The target is the 1,4-alpha-glucan branching enzyme from Actinomycetes, possibly just one domain of it.

Target sequence: MVESSPRTVPTHVTRDHEVIRRWAEQRGARPATMPGSEYDGRLEVLRFDFPGYGGAVLRPVDWEEWFATFDERGLEFRYQDNRADGSRSNFNRLESPPDLR

Starting nanobody, numbered sequentially rather than by an antibody scheme: QVQLQESGGGLVQAGGSLRLSCAASGRGFEVEYMGWYRQAPGKERELVATIFYDGNIDYADSVRGRFTIARDNAKNTVYLQMNSLNPEDTAVYYCNALVYEYGTEKQYAYWGQGTQVTVSS

The two are predicted to dock like this:
Amino acid sequence: MVESSPRTVPTHVTRDHEVIRRWAEQRGARPATMPGSEYDGRLEVLRFDFPGYGGAVLRPVDWEEWFATFDERGLEFRYQDNRADGSRSNFNRLESPPDLR
Amino acid sequence: QVQLQESGGGLVQAGGSLRLSCAASGRGFEVEYMGWYRQAPGKERELVATIFYDGNIDYADSVRGRFTIARDNAKNTVYLQMNSLNPEDTAVYYCNALVYEYGTEKQYAYWGQGTQVTVSS
Repeated sequence: MVESSPRTVPTHVTRDHEVIRRWAEQRGARPATMPGSEYDGRLEVLRFDFPGYGGAVLRPVDWEEWFATFDERGLEFRYQDNRADGSRSNFNRLESPPDLR
Repeated sequence: QVQLQESGGGLVQAGGSLRLSCAASGRGFEVEYMGWYRQAPGKERELVATIFYDGNIDYADSVRGRFTIARDNAKNTVYLQMNSLNPEDTAVYYCNALVYEYGTEKQYAYWGQGTQVTVSS
């Protein structure tokens, strides 16, 4: 008997800058922010700009700036290497303890 | 438990448009991303489009410029607007999601049952 059940799919969490940079660079992603959102203290100021990204317009920033905000806010980087079907995943999520939203 | 329900498939002539919907239902979860795969007869299933929790979007090269994915934040529902359809777009389209479930604190992949899209020449 086979029951259709959801499959867990691994995600990982890190604060290591080199792990984050390598993950992003392997995907051709560049560190970015939202245009006009440059205020200290905002969780949403950190983004990645992926090839083929079709959403909101993003503004590139240096890794140094990106990581400075990342560290200042005590963020963690959740990421996925592969989707359930084995293909490369661009899933990433910046998390702050506690995450109320 | 999360369920994904697709709708909006059907038969359309080449050059036409269709809009697919996929709603995620259940309790105790957050959507990390939702999107669409498709599988044509005799071919491998392929990724079509993804929209992530933060609004980032990714498209397969074969549909870029013709298909648009969008999300209704209030309903855990995504839409795939398919324009300029051609017979090679004929496939079963599957909704796919990665969700975080609070009770287990793990991510799970879910699939819909599929909706047929047929494009006649």

All structures and binding changes described here were predicted by computation, not measured.

Round 1 made the swap D58N in the starting design, the first template. D58, in the binder's CDR2, had formed a hydrogen bond with target N90. Predicted affinity fell sharply, and the variant could not be placed reliably on the target. Asparagine is similar in size and can still hydrogen bond, so the lost negative charge may have mattered.

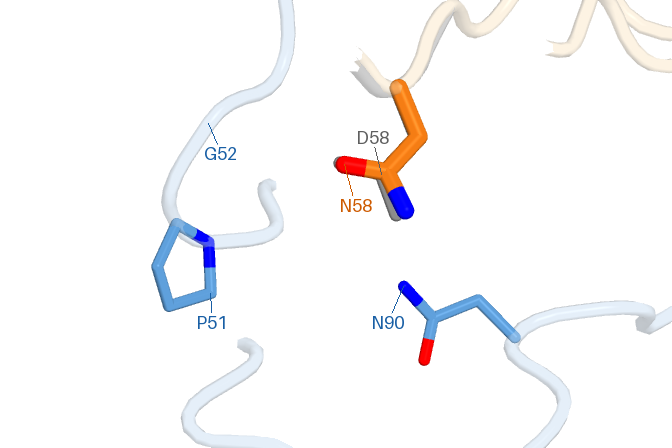
D58N overlaid on the template's pose near target P51, G52 and N90, with the old side chain gray, the new one orange and target residues blue. Only one of the repeated predictions is pictured each time, with dashes for its possible hydrogen bonds; only those that persist from model to model count as bonds in the text.

Round 2 tried Y33L in CDR1, where the tyrosine hydrogen bonded to target Q80 and lay against R83 and F91. The variant was predicted to bind far more weakly, and no convincing complex emerged. Leucine has neither the hydroxyl nor the broad ring that probably let one residue serve three partners.

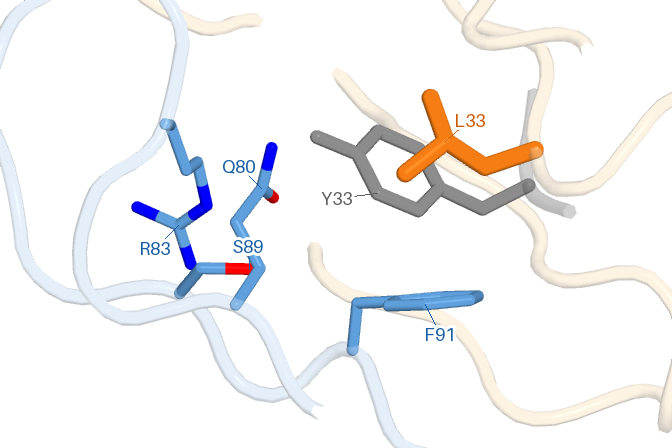
Y33L beside target Q80, R83, S89 and F91.

Round 3 combined E30D/E32M in CDR1. Both glutamates had formed salt bridges with target R93, and E32 also rested against F91. The pair was predicted to be deleterious. D30 made no lasting contact, while M32 kept only F91. Shortening one acid and neutralizing the other removed both bridges, a likely cause, although their shares could not be separated.

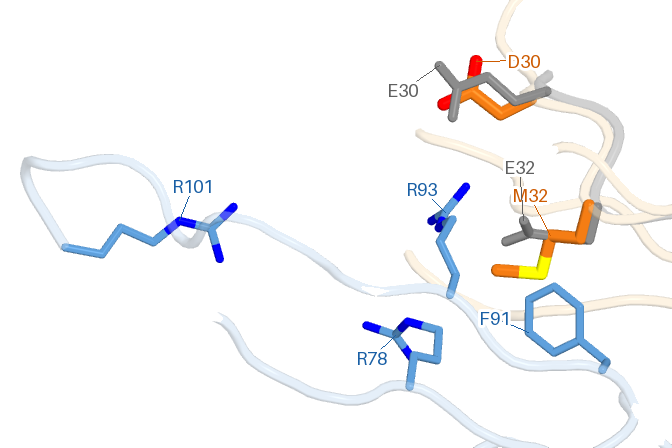
E30D/E32M with target R78, F91, R93 and R101.

In round 4, T50A replaced a CDR2 threonine that both touched and hydrogen bonded to target R83. A much weaker binder was expected. Its position on the target was uncertain, but alanine offers no hydroxyl to the arginine, which plausibly explained the loss.

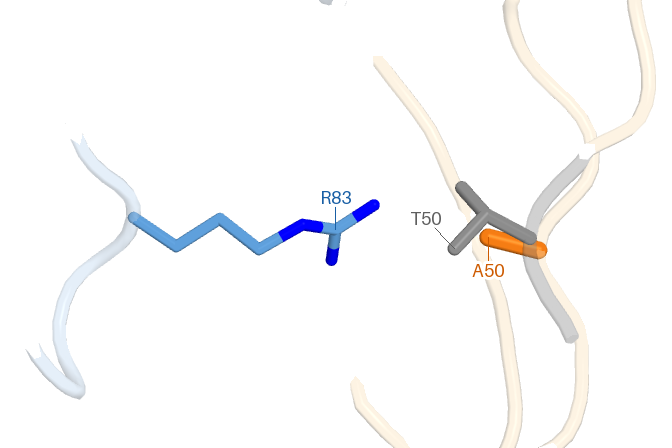
T50A overlaid on the template's pose at target R83.

Round 5 paired N56M in CDR2 with L98M in CDR3. The asparagine had touched target Y53, and the leucine target V9. This design was predicted to bind more tightly and became the template. Both contacts survived, M56 added target F50, and M98 added target F91. Binder E32 also gained a salt bridge with target R78. Flexible, nonpolar methionines may have fitted well against the aromatic rings, but neither swap could be credited alone.

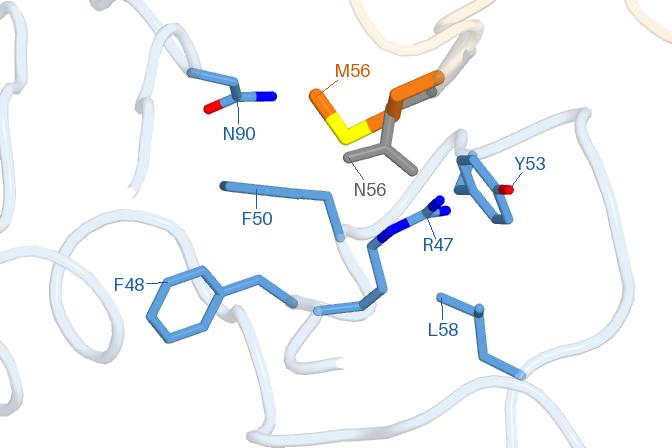
N56M among target R47, F48, F50, Y53, L58 and N90.

Round 6 introduced Y110R in CDR3, where the tyrosine sat against target P6. Predicted affinity dropped steeply, and the model found no dependable binding arrangement. Aromatic rings stack well on proline, and a flexible, charged arginine was probably a poor substitute.

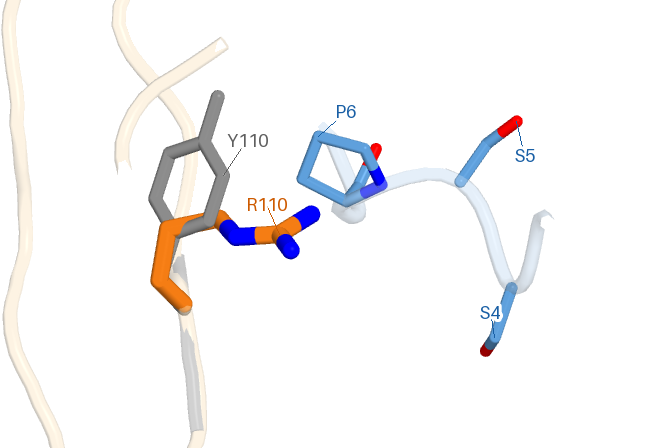
Y110R overlaid on the template's pose near target S4, S5 and P6.

The swap in round 7 was F52T, at a CDR2 phenylalanine lying against target N90 and F91. It was predicted to be strongly deleterious. No reliable complex was obtained, but a small polar side chain presumably could not cover the surface that the ring had.

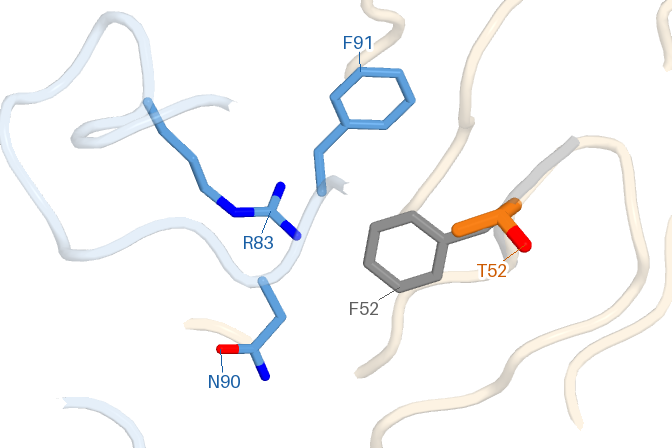
F52T overlaid on the template's pose by target R83, N90 and F91.

Round 8 tested E30W/Q107Y. Binder E30 had paired with target R93, while Q107 in CDR3 touched and hydrogen bonded to target T11 and made a backbone hydrogen bond with V9. The variant was expected to be a far weaker binder. W30 only grazed R93. Y107 kept the backbone bond and touched T11 and R78, but lost the hydrogen bond to T11. The nanobody shifted, separating its E32, Y33 and Y53 from target R78, R83 and F91, respectively. Either bulky ring might have displaced it.

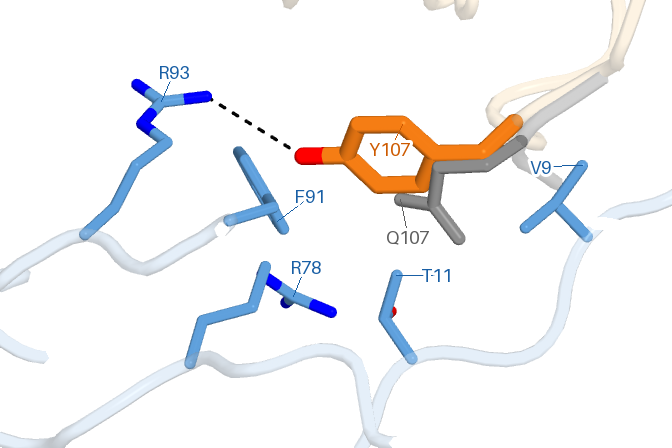
Q107Y with target V9, T11, R78, F91 and R93.

Round 9 turned to Y59Q. This CDR2 tyrosine had rested on target G54 and shared a backbone hydrogen bond with G52. Predicted affinity fell a long way, with no well-defined placement on the target. Glutamine retains the same backbone groups, so the ring may have been needed to cover the glycine-rich loop or to support CDR2.

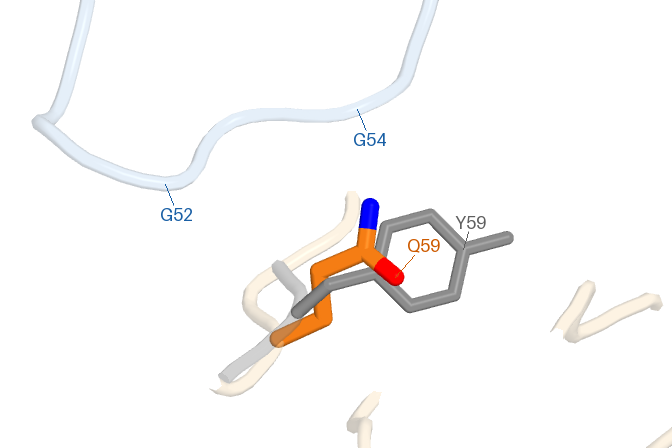
Y59Q overlaid on the template's pose near target G52 and G54.

In round 10, E32D shortened the binder glutamate that bridged target R78 and R93 and touched F91. The design was predicted to bind much more weakly. D32 held R93 and F91 but not R78. Although binder D58 gained a salt bridge with target R83, binder Y33 lost its contact with R83, and T50 and Y37 lost their hydrogen bonds to target R83 and D85. Glutamate's extra carbon seemed necessary to reach both arginines without straining the neighboring contacts.

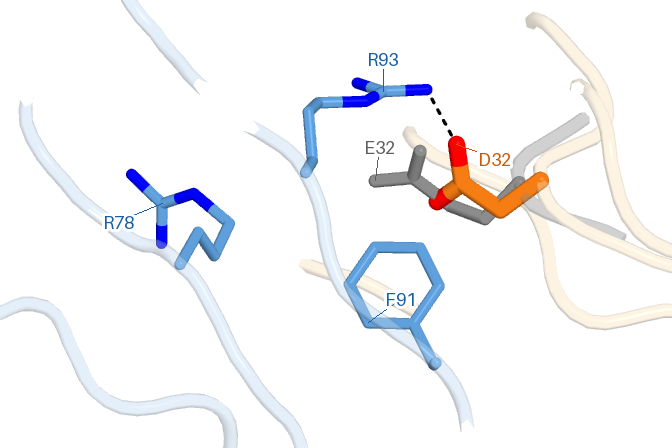
E32D with target R78, F91 and R93.

Round 11 joined Y53L/D58R in CDR2. The binder's Y53 had leaned on target F91 and R93, and D58 had hydrogen bonded to N90. Together they were predicted to be highly deleterious, and the complex was left unresolved. A positive charge near an arginine-rich surface could be unfavorable, consistent with round 1, but the missing ring might also have contributed.

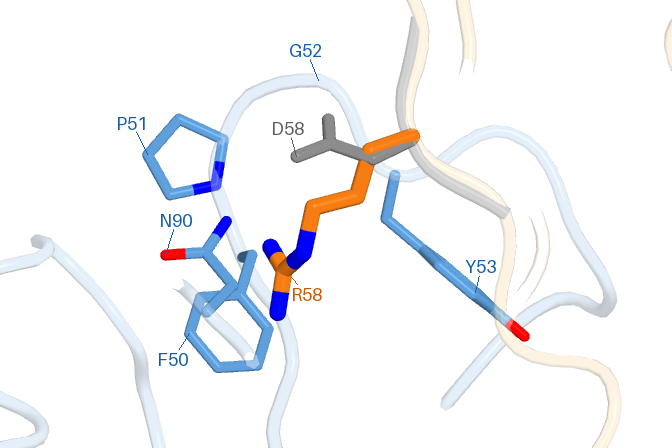
D58R overlaid on the template's pose near target F50, P51, G52, Y53 and N90.

Round 12 applied T50K to the binder threonine that hydrogen bonded to target R83. Predicted affinity plunged. The model gave no trustworthy arrangement, though a long, positive lysine would probably crowd and repel the arginine. With round 4, this suggested a need for a small hydrogen bond acceptor.

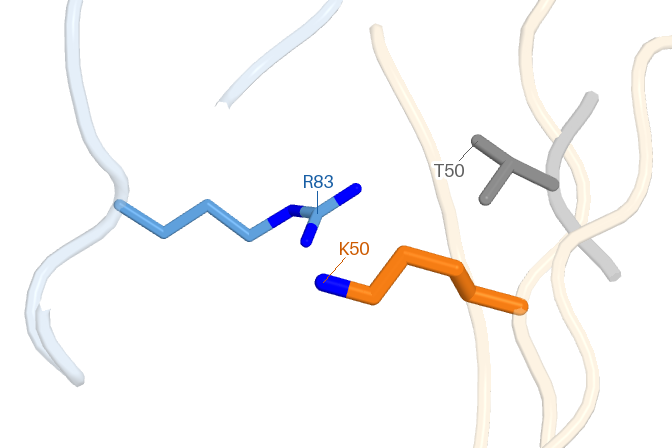
T50K beside target R83.

Round 13 brought together Y33H/T50P. Binder Y33 had engaged target Q80, R83 and F91, and T50 had hydrogen bonded to R83. The result was expected to be a much weaker binder, and it had no settled position on the target. Histidine reaches less far than tyrosine, while proline lacks a hydroxyl and can distort a strand, so either could have been responsible.

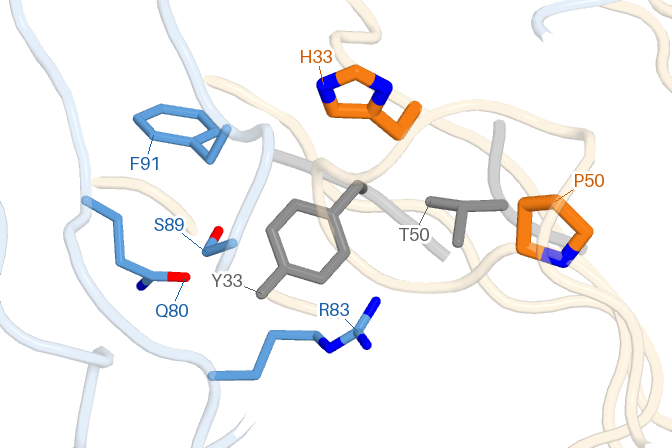
Y33H/T50P among target Q80, R83, S89 and F91.

In round 14, Y33M/F52D replaced two binder rings, one contacting target Q80, R83 and F91, the other N90 and F91. Far weaker binding was predicted. M33 retained only F91, and D52 just brushed F91 and N92. The nanobody moved, and its Y37 and T50 lost their hydrogen bonds to target D85 and R83. As rounds 2 and 7 had suggested individually, both rings probably helped to seat the binder.

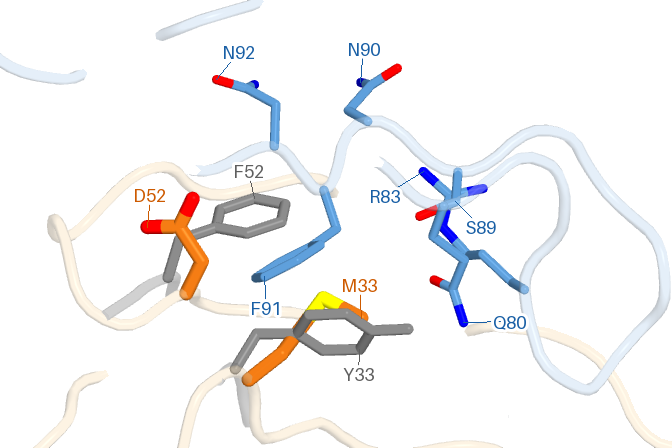
Y33M/F52D with target Q80, R83, S89, N90, F91 and N92.

Round 15 tried Y53H/I57P in CDR2. The binder's Y53 had touched target F91 and R93, and I57 had made a backbone hydrogen bond with target G54. The pair was predicted to be neutral, so the template stayed. H53 kept only R93. P57, which has no backbone NH, lost the hydrogen bond but nestled against target Y53, G54 and G55. Binder D58 gained contact with target G52, and binder R64 a hydrogen bond to the backbone of P51. Gains and losses may have canceled.

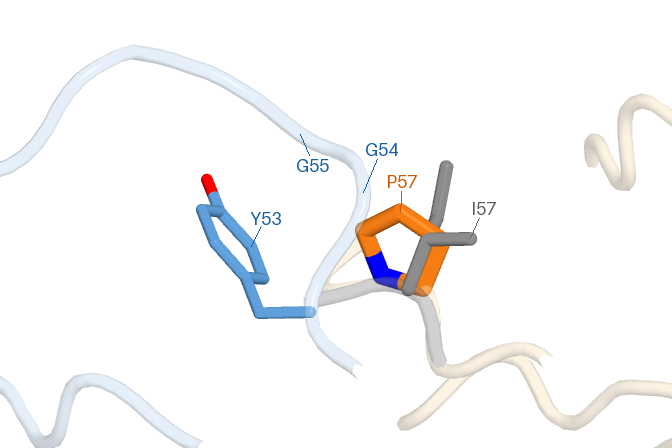
I57P against target Y53, G54 and G55.

Round 16 made the single swap I57F, again at the binder residue whose backbone bonded to target G54. Predicted affinity rose, and this became the template. F57 lay against G54, perhaps because glycine leaves room for a flat ring to approach the backbone. The contacts did not fully explain the gain, since the backbone bond disappeared, as did binder M56's contact with target F50 and D58's hydrogen bond to target N90. That last bond was apparently dispensable.

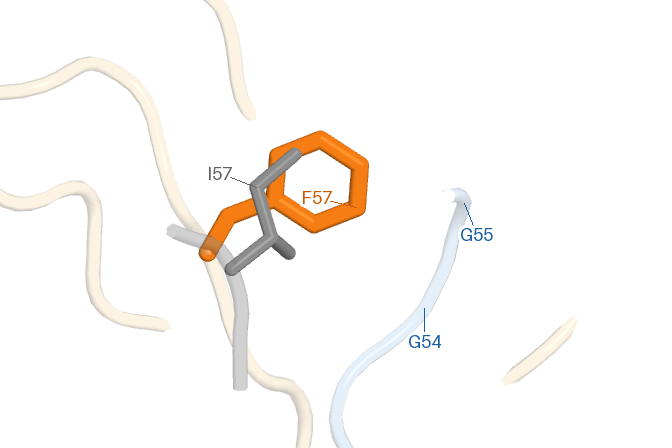
I57F next to target G54 and G55.

Round 17 combined E32D/M56N. Binder E32 had bridged target R78 and R93 and touched F91, while M56 lay against target Y53 and A56. The variant was predicted to bind far more weakly. D32 lost R78, N56 kept only target Y53, and binder Y33 again parted from target R83. E32D alone had carried a large penalty in round 10, so the effect of restoring asparagine remained unclear.

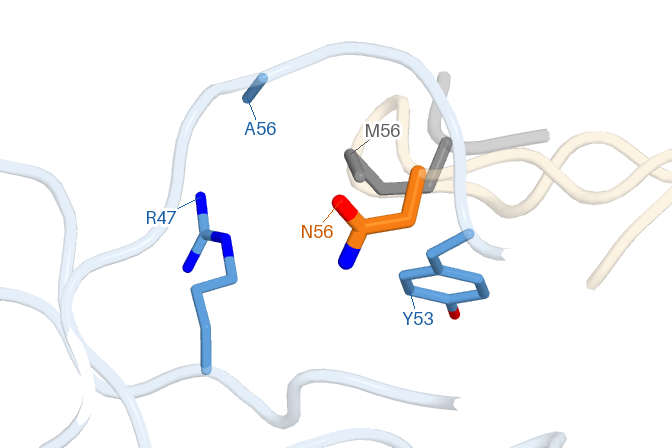
M56N with target R47, Y53 and A56.

The best design came from round 16 and carried N56M/I57F/L98M. It was predicted to bind much more tightly than the starting nanobody, with a confidently modelled interface.

Final sequence: QVQLQESGGGLVQAGGSLRLSCAASGRGFEVEYMGWYRQAPGKERELVATIFYDGMFDYADSVRGRFTIARDNAKNTVYLQMNSLNPEDTAVYYCNAMVYEYGTEKQYAYWGQGTQVTVSS

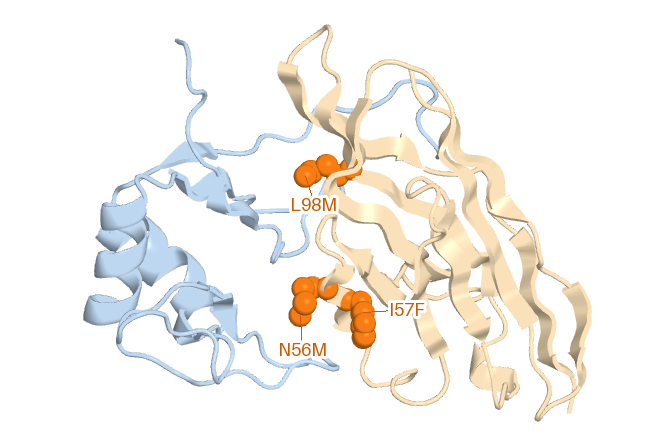
The whole final complex, with the target pale blue, the binder pale orange and the side chains that differ from the start as orange spheres.

Taken together, the predictions favored a binder that surrounded target F91 with Y33, F52 and M98 and met target R78 and R93 with glutamates at 30 and 32, the full length of E32 being especially important. They favored the small hydroxyl-bearing T50 at target R83, aspartate at 58, and tyrosines at 59 and 110, the latter against target P6. Binder Y37 at target D85 and the backbone bonds from binder 107 and 109 to target V9 and R7 also persisted in the final interface, though none was tested alone.

The predicted gains came from larger nonpolar side chains: phenylalanine at 57 against target G54, and methionines at 56 and 98, introduced as a pair. The predictions argued against giving up the rings at binder 33, 52, 59 or 110, shortening E32, neutralizing D58, putting positive charge near target R83, or adding bulky aromatics at 30 and 107 together.